# A helical minibinder against a bacterial ChrR-like cupin

Target, a ChrR-like cupin domain-containing protein: MLSPTDSIVFSNLLEKAVTLRNSDEWDEFRPGVTAHWLYHEDGDGPSAVLLRYQPGARVTEHEHVGYEHMFVLDGDQFDEHGSYPAGSFVVNPPGTCHSPGSVGGCVALLIYERAVRFIDEP

Starting binder, 85 residues: QSAFDAFWELAAIIYAKAEEQGQDEEARSLIQDFFDKFAEAKGRSDDETLAEALEAFADRLEDDDFEFKKDGFEEIFDEFFKKHQ

The site combines target strand residues Asp76, Phe78, Asp79 and Ser83 with loops carrying Gly56, Arg58, Glu80 and Gly101 to Gly104. The binder meets it with Phe4, Asp5, Trp8 and Tyr15 on helix 1, and Ile31, Gln32, Phe35, Asp36 and Ala39 on helix 2. All mutations are in the binder. The structures and binding effects described here are computed predictions, not experimental findings.

## Helix 2 beside target His81

Per the model, A39L probably impairs recognition of the target. Binder Ala39 rests against target His81, whereas the leucine mutant has no reliably placed complex. A branched side chain may fit this edge poorly, and the starting design stays.

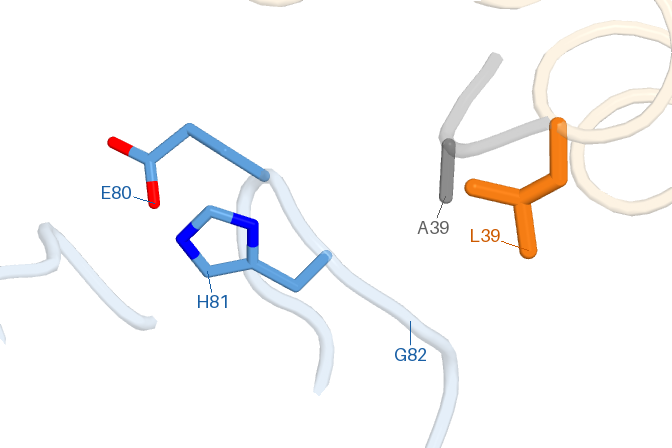
A39L near target Glu80, His81 and Gly82, with the old side chain gray, the new one orange and target residues blue. Here and below, any dashes link polar atoms that lie close in one sampled model; a bond that most other predictions lack is treated as absent in the text.

## The helix faces around target Val103 and Arg58

The D5E+A11L+A12F mutant is compared with the best design so far, and its predicted binding is far worse. Binder Asp5 originally forms a salt bridge with target Arg58, while both alanines graze target Val103. The mutant cannot be placed with confidence and is dropped. Glutamate keeps the charge, so crowding by leucine and phenylalanine is plausible, though no mutation is isolated.

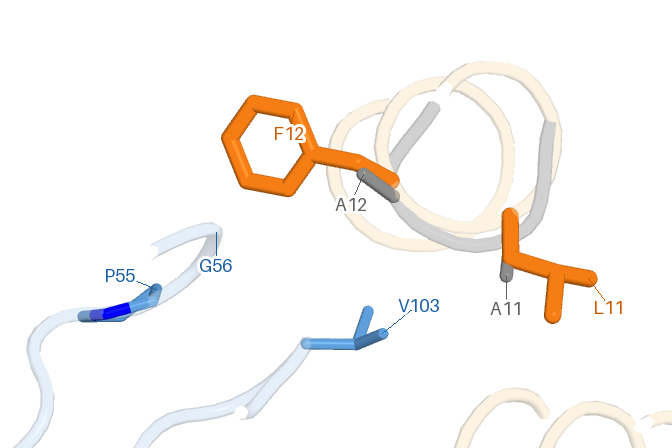
A12F and A11L near target Pro55, Gly56 and Val103.

A12E+Y15H+F35N in the binder: likely a far poorer binder, by prediction, and not kept. All three original residues border target Val103, with Tyr15 also reaching target Gly104 and Phe35 lying against target Phe78. No dependable pose emerges, perhaps because these polar replacements cover a nonpolar patch badly.

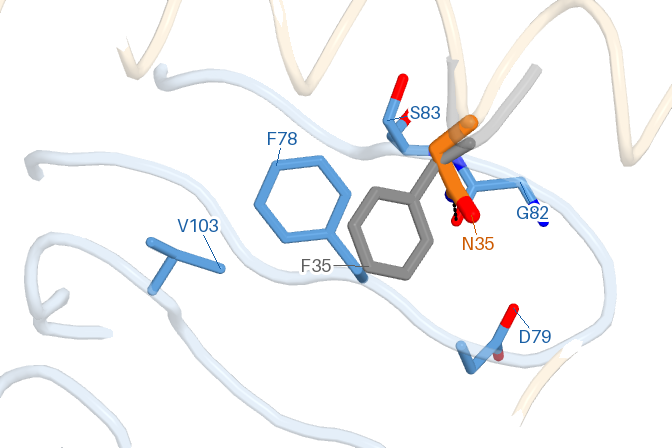
F35N near target Phe78, Asp79, Gly82, Ser83 and Val103.

The model suggests that F4E+A39Y+K42Y weakens recognition, so it is set aside. Binder Phe4 lies across target Arg58, Asp79 and Glu80, while Glu4 makes only a salt bridge to Arg58. Tyr39 trades target His81 for Asp79 and Glu80, and Tyr42 loses the lysine's faint touch on His81. Binder Ala11 and Arg28 gain contact with target Val103 and Asp76, respectively. These gains may not repay the loss of the aromatic ring.

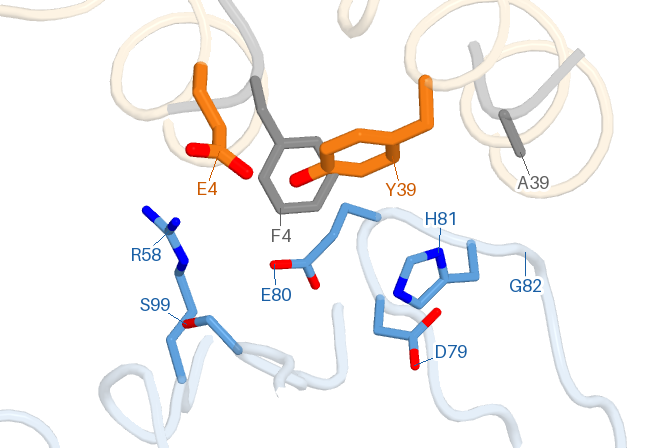
F4E and A39Y near target Arg58, Asp79, Glu80, His81 and Ser99.

Set against the best design so far, A12V has better predicted binding and is carried forward. Binder Ala12 only brushes target Val103, but valine settles against target Gly56. Glycine leaves its backbone exposed, and a modestly larger nonpolar side chain plausibly fills the space beside it.

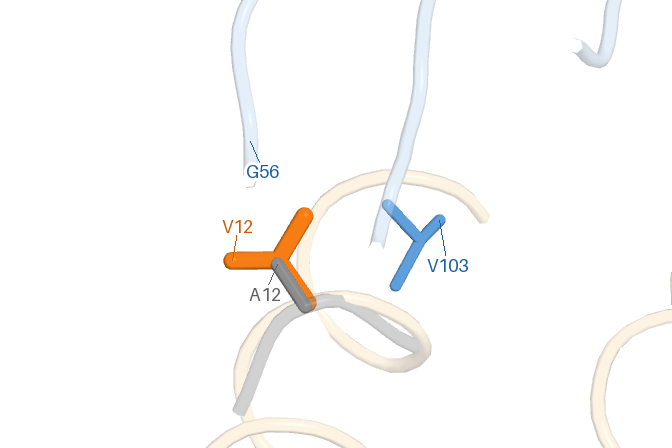
A12V near target Gly56 and Val103.

## The polar edge and a binder loop

D36N is computed to be on par with the best design so far and is not adopted here. Binder Asp36 and Asn36 both hydrogen-bond to target Ser83, including its backbone. The negative charge appears unnecessary for this interaction.

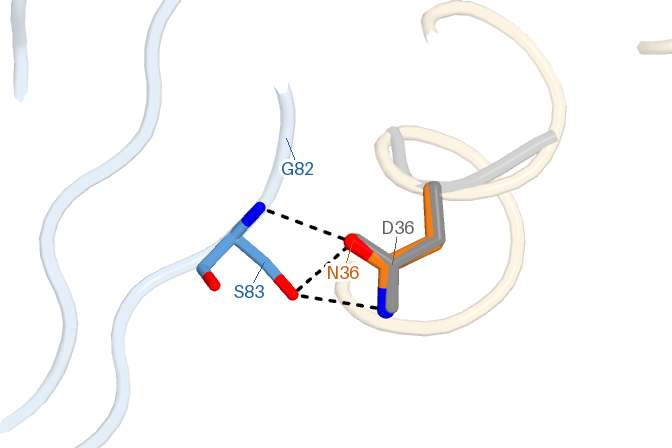
D36N near target Gly82 and Ser83.

According to the model, D65E probably leaves recognition intact. This binder loop position makes no lasting contact with the target as either acid, so the extra methylene has little to act on. Asp65 stays.

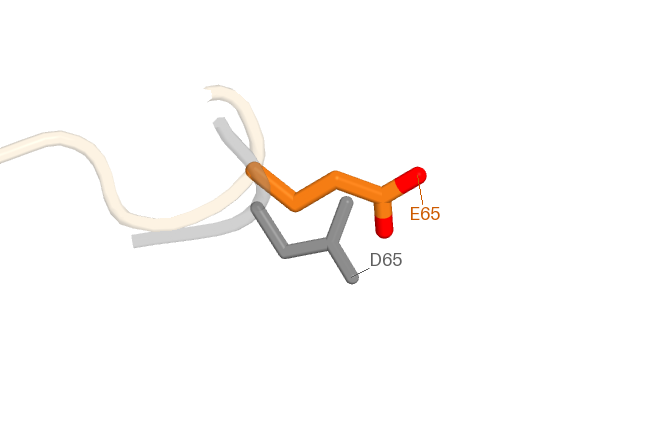
D65E, with no target residue close enough to show.

## Contacts with target Arg58 and Phe78

The F4N+D5G+I31T mutant is judged far worse in predicted binding and is discarded. Binder Asn4 only skims target Arg58, where phenylalanine also covered Asp79 and Glu80, and Gly5 gives up the salt bridge. Thr31 retains isoleucine's contacts with target Phe78 and Val103, and binder Ala11 gains Val103. The losses around Arg58 are the visible suspects, although glycine may also destabilize the helix.

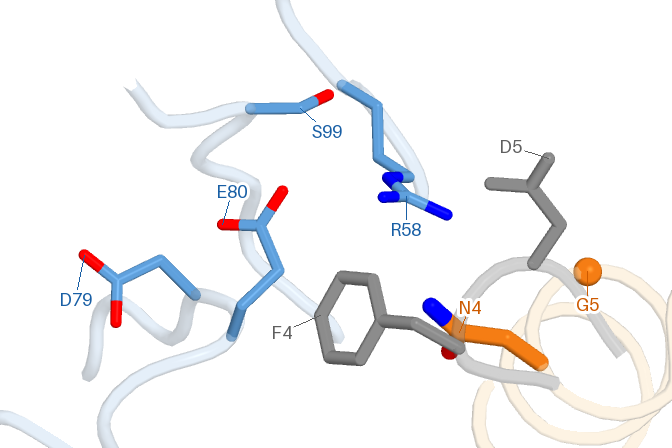
F4N and D5G near target Arg58, Asp79, Glu80 and Ser99.

Q32N in the binder: expected to bind about as well as the best design so far, which stands. The shorter amide still hydrogen-bonds to target Asp76 and lies against target Phe78 and Ser83. Binder Val12 loses its contact with target Gly56 at no evident cost, so that contact may not be the whole explanation for valine's benefit.

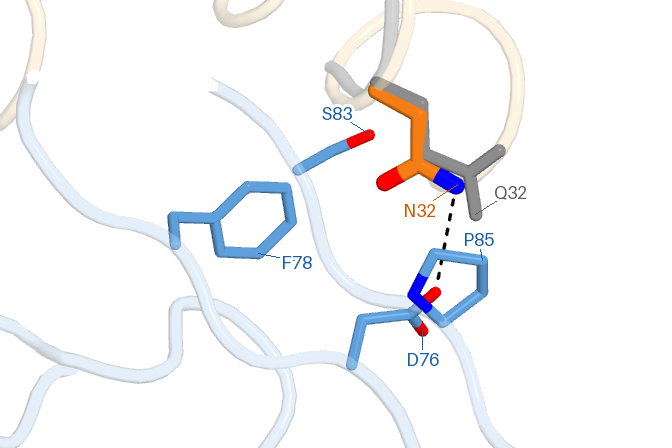
Q32N near target Asp76, Phe78, Ser83 and Pro85.

Per the model, W8F+E19K+F38Y probably enhances recognition, and all three mutations are carried forward. Binder Phe8 keeps tryptophan's contacts with target Arg58, Gly101, Ser102 and Val103 and adds Gly56. Tyr38 leans on target Glu80, which phenylalanine hardly reached. Position 19 stays clear of the target, and binder Gln32 slips off target Phe78. The smaller ring at position 8 may sit better between the loops, but the credit belongs to the set.

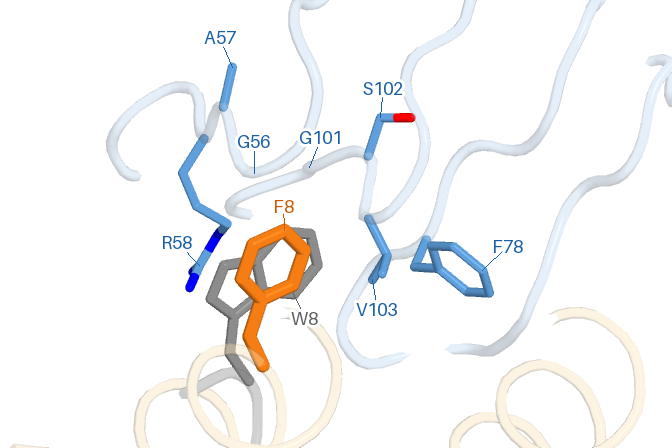
W8F near target Gly56, Arg58, Phe78 and Gly101 to Val103.

The V12D+Q32F+F35L mutant has far worse predicted binding than the best design so far and is dropped. Its pose is uncertain, so only the old contacts offer clues. Aspartate puts a charge where binder Val12 meets target Gly56, and phenylalanine cannot make Gln32's hydrogen bond to target Asp76. Leucine removes the ring lying on target Phe78 and Val103. Any of these could contribute.

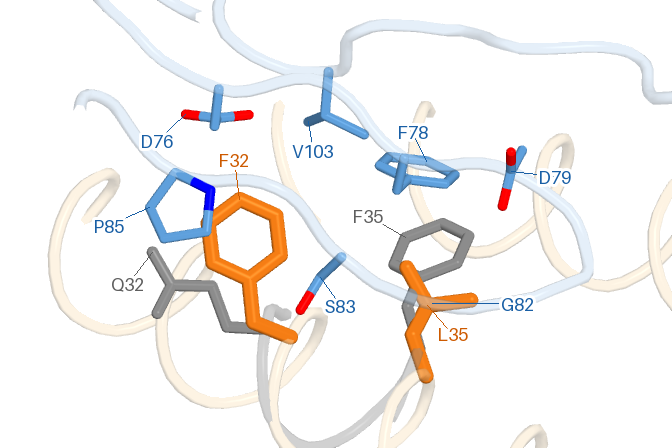
Q32F and F35L near target Asp76, Phe78, Ser83 and Val103.

## The rim from target Asp76 to Ser83

A39Y on its own: predicted to match the best design so far, and not retained. Like alanine, binder Tyr39 contacts target His81, but it also reaches Gly82 and Ser83 and hydrogen-bonds to the backbone of Asp79 and Gly82. Binder Phe4 gains target Phe78, and Gln32 swaps packing for a hydrogen bond at target Ser83, while Asp36 loses its bonds there. Gains and losses seem to cancel. Since tyrosine is tolerated here, size alone is unlikely to explain the earlier leucine result.

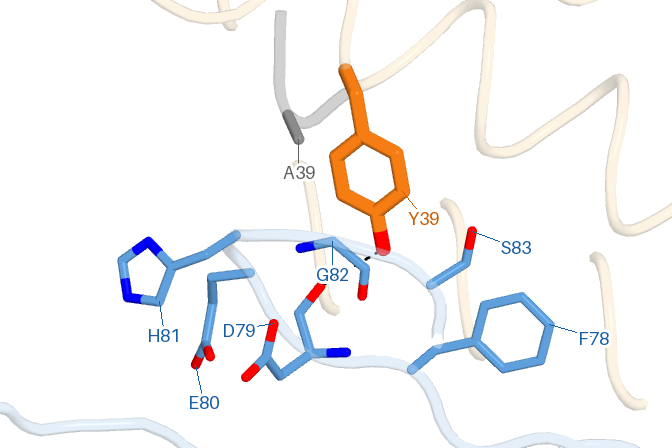
A39Y near target Phe78 to Ser83.

The model indicates that F4N+R28F+K42L severely impairs recognition, and it is not kept. It removes binder Phe4's ring from target Arg58, Asp79 and Glu80, Arg28's salt bridge to target Asp76, and Lys42's light touch on Glu80. No trustworthy pose results. Replacing a positive charge with a hydrophobic group plausibly suits this acidic rim poorly, and Phe4 is again lost in a mutant that fares badly.

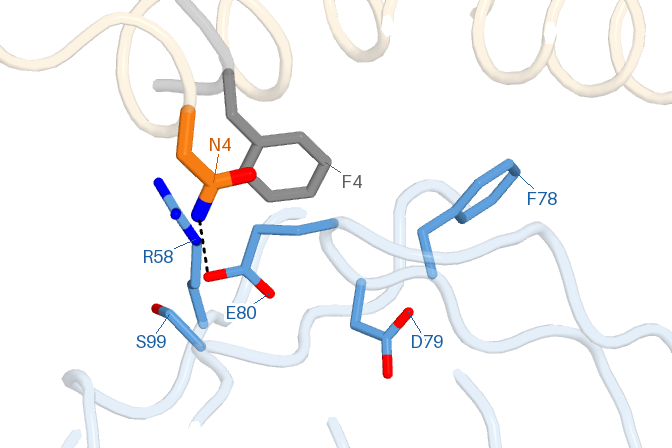
F4N near target Arg58, Phe78, Asp79, Glu80 and Ser99.

Compared with the best design so far, F7A+L10A+D36N has better predicted binding and is carried forward. Binder positions 7 and 10 have no persistent target contact before or after, and Asn36 now lacks aspartate's bonds to target Ser83. Binder Phe4 gains target Phe78, and Lys42 hydrogen-bonds to the backbone of target Glu80. Binder Val12, Gln32 and Ala39 lose their packing on target Gly56, Ser83 and His81, respectively. D36N alone was neutral in an earlier design, so the alanines may help by letting the helices resettle, but the contacts do not establish this.

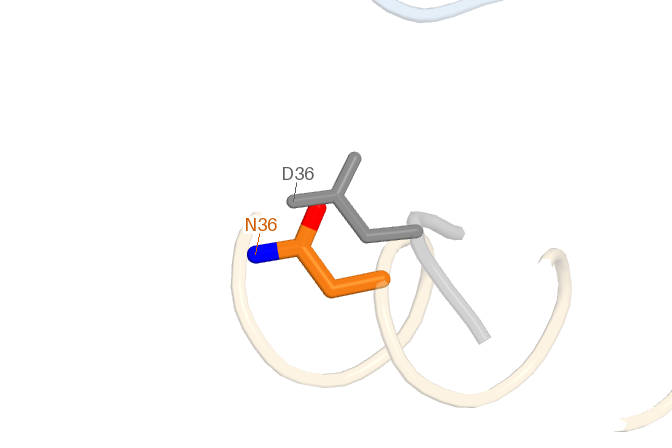
D36N, with the old binder laid onto the new pose and no target residue close enough to show.

## The aromatic contacts and the binder's outer surface

F8Y+R28E+F35M in the binder: predicted to be a far poorer binder, with no reliable pose, and rejected. Tyrosine adds a hydroxyl where binder Phe8 nestles among target Gly56, Arg58 and Gly101 to Val103. Glu28 replaces a salt bridge to target Asp76 with a like charge, and Met35 removes the ring against target Phe78. Repulsion and poorer packing are both plausible and cannot be separated.

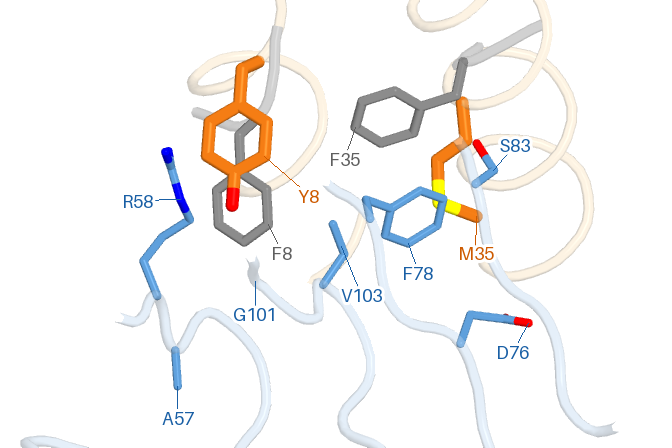
F8Y and F35M, with the mutant laid onto the earlier design's pose, near target Arg58, Asp76, Phe78, Gly101 and Val103.

Per the model, R60K probably leaves recognition unchanged. This position on binder helix 3 keeps its positive charge and engages the target in neither form. Arg60 stays.

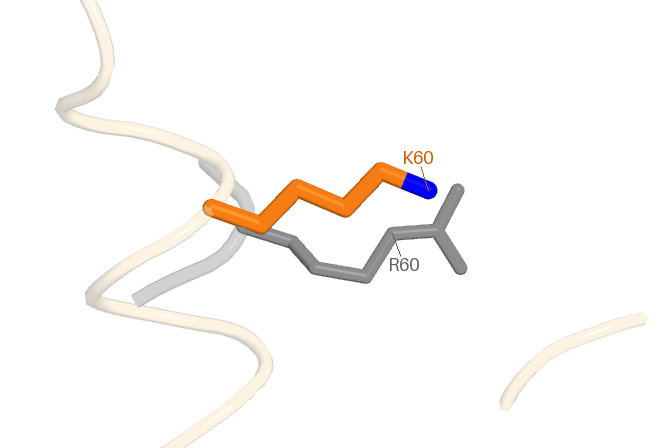
R60K, with no target residue near enough to draw.

The K37R mutant is judged equivalent to the best design so far in predicted binding. Although binder position 37 is on helix 2, neither basic side chain holds a contact with the target. Lys37 stays.

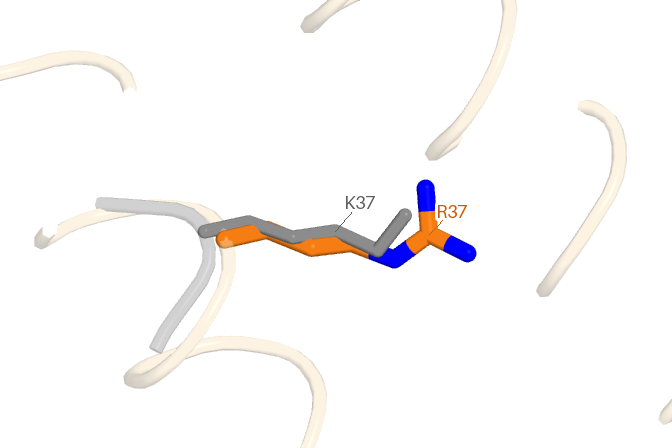
K37R, with no target residue within drawing range.

Y15I in the binder: expected to bind less well than the best design so far, and not kept. Binder Tyr15 spans target Val103 and Gly104, whereas isoleucine reaches only Val103. The long, flat ring seems to cover this loop in a way that a shorter, branched side chain cannot.

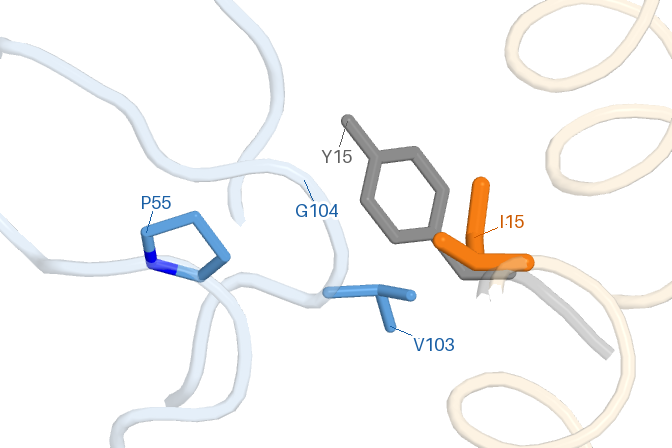
Y15I near target Pro55, Val103 and Gly104.

## What this target wants from a binder

The best design overall carries F7A+W8F+L10A+A12V+E19K+D36N+F38Y. It is predicted to bind far better than the start, with a confidently modelled interface.

Final binder: QSAFDAAFEAAVIIYAKAKEQGQDEEARSLIQDFFNKYAEAKGRSDDETLAEALEAFADRLEDDDFEFKKDGFEEIFDEFFKKHQ

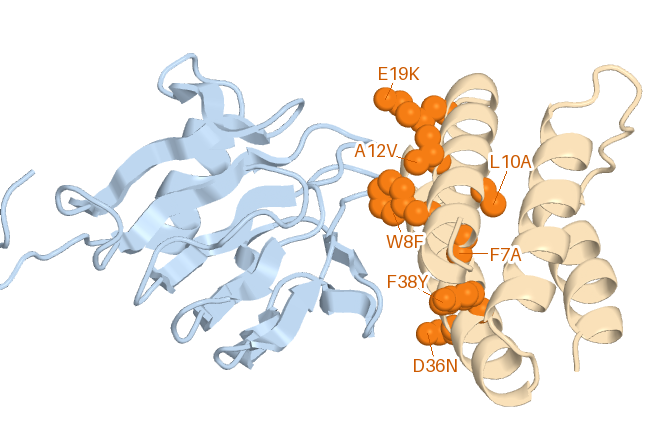
The final complex, with the target pale blue, the binder pale orange and side chains that differ from the start shown as orange spheres.

The predictions favor nonpolar, largely aromatic cover for target Phe78, Val103 and the nearby loops. Binder Phe4 spans target Arg58 and Phe78 to Glu80, while Phe8 sits among Gly56, Arg58 and Gly101 to Val103. Binder Ile31 and Phe35 cover target Phe78, with Ile31 and Ala11 against Val103. Single mutations favor tyrosine over isoleucine at binder position 15 and valine over alanine at position 12, although Val12 has no firm contact in the final model.

Around this patch, the favored design has complementary polar partners: binder Asp5 for target Arg58, Arg28 for target Asp76, and Lys42 for the backbone of target Glu80. Hydrogen bonds to target Ser83 appear dispensable, and conservative swaps away from the interface change little.

The predictions argue against leucine at binder position 39 and isoleucine at 15. They also disfavor polar replacements for Phe4, loss of the Phe35 ring, bulk or negative charge at position 12, and removal of either salt bridge, though these warnings rest on combined mutants whose individual effects remain uncertain.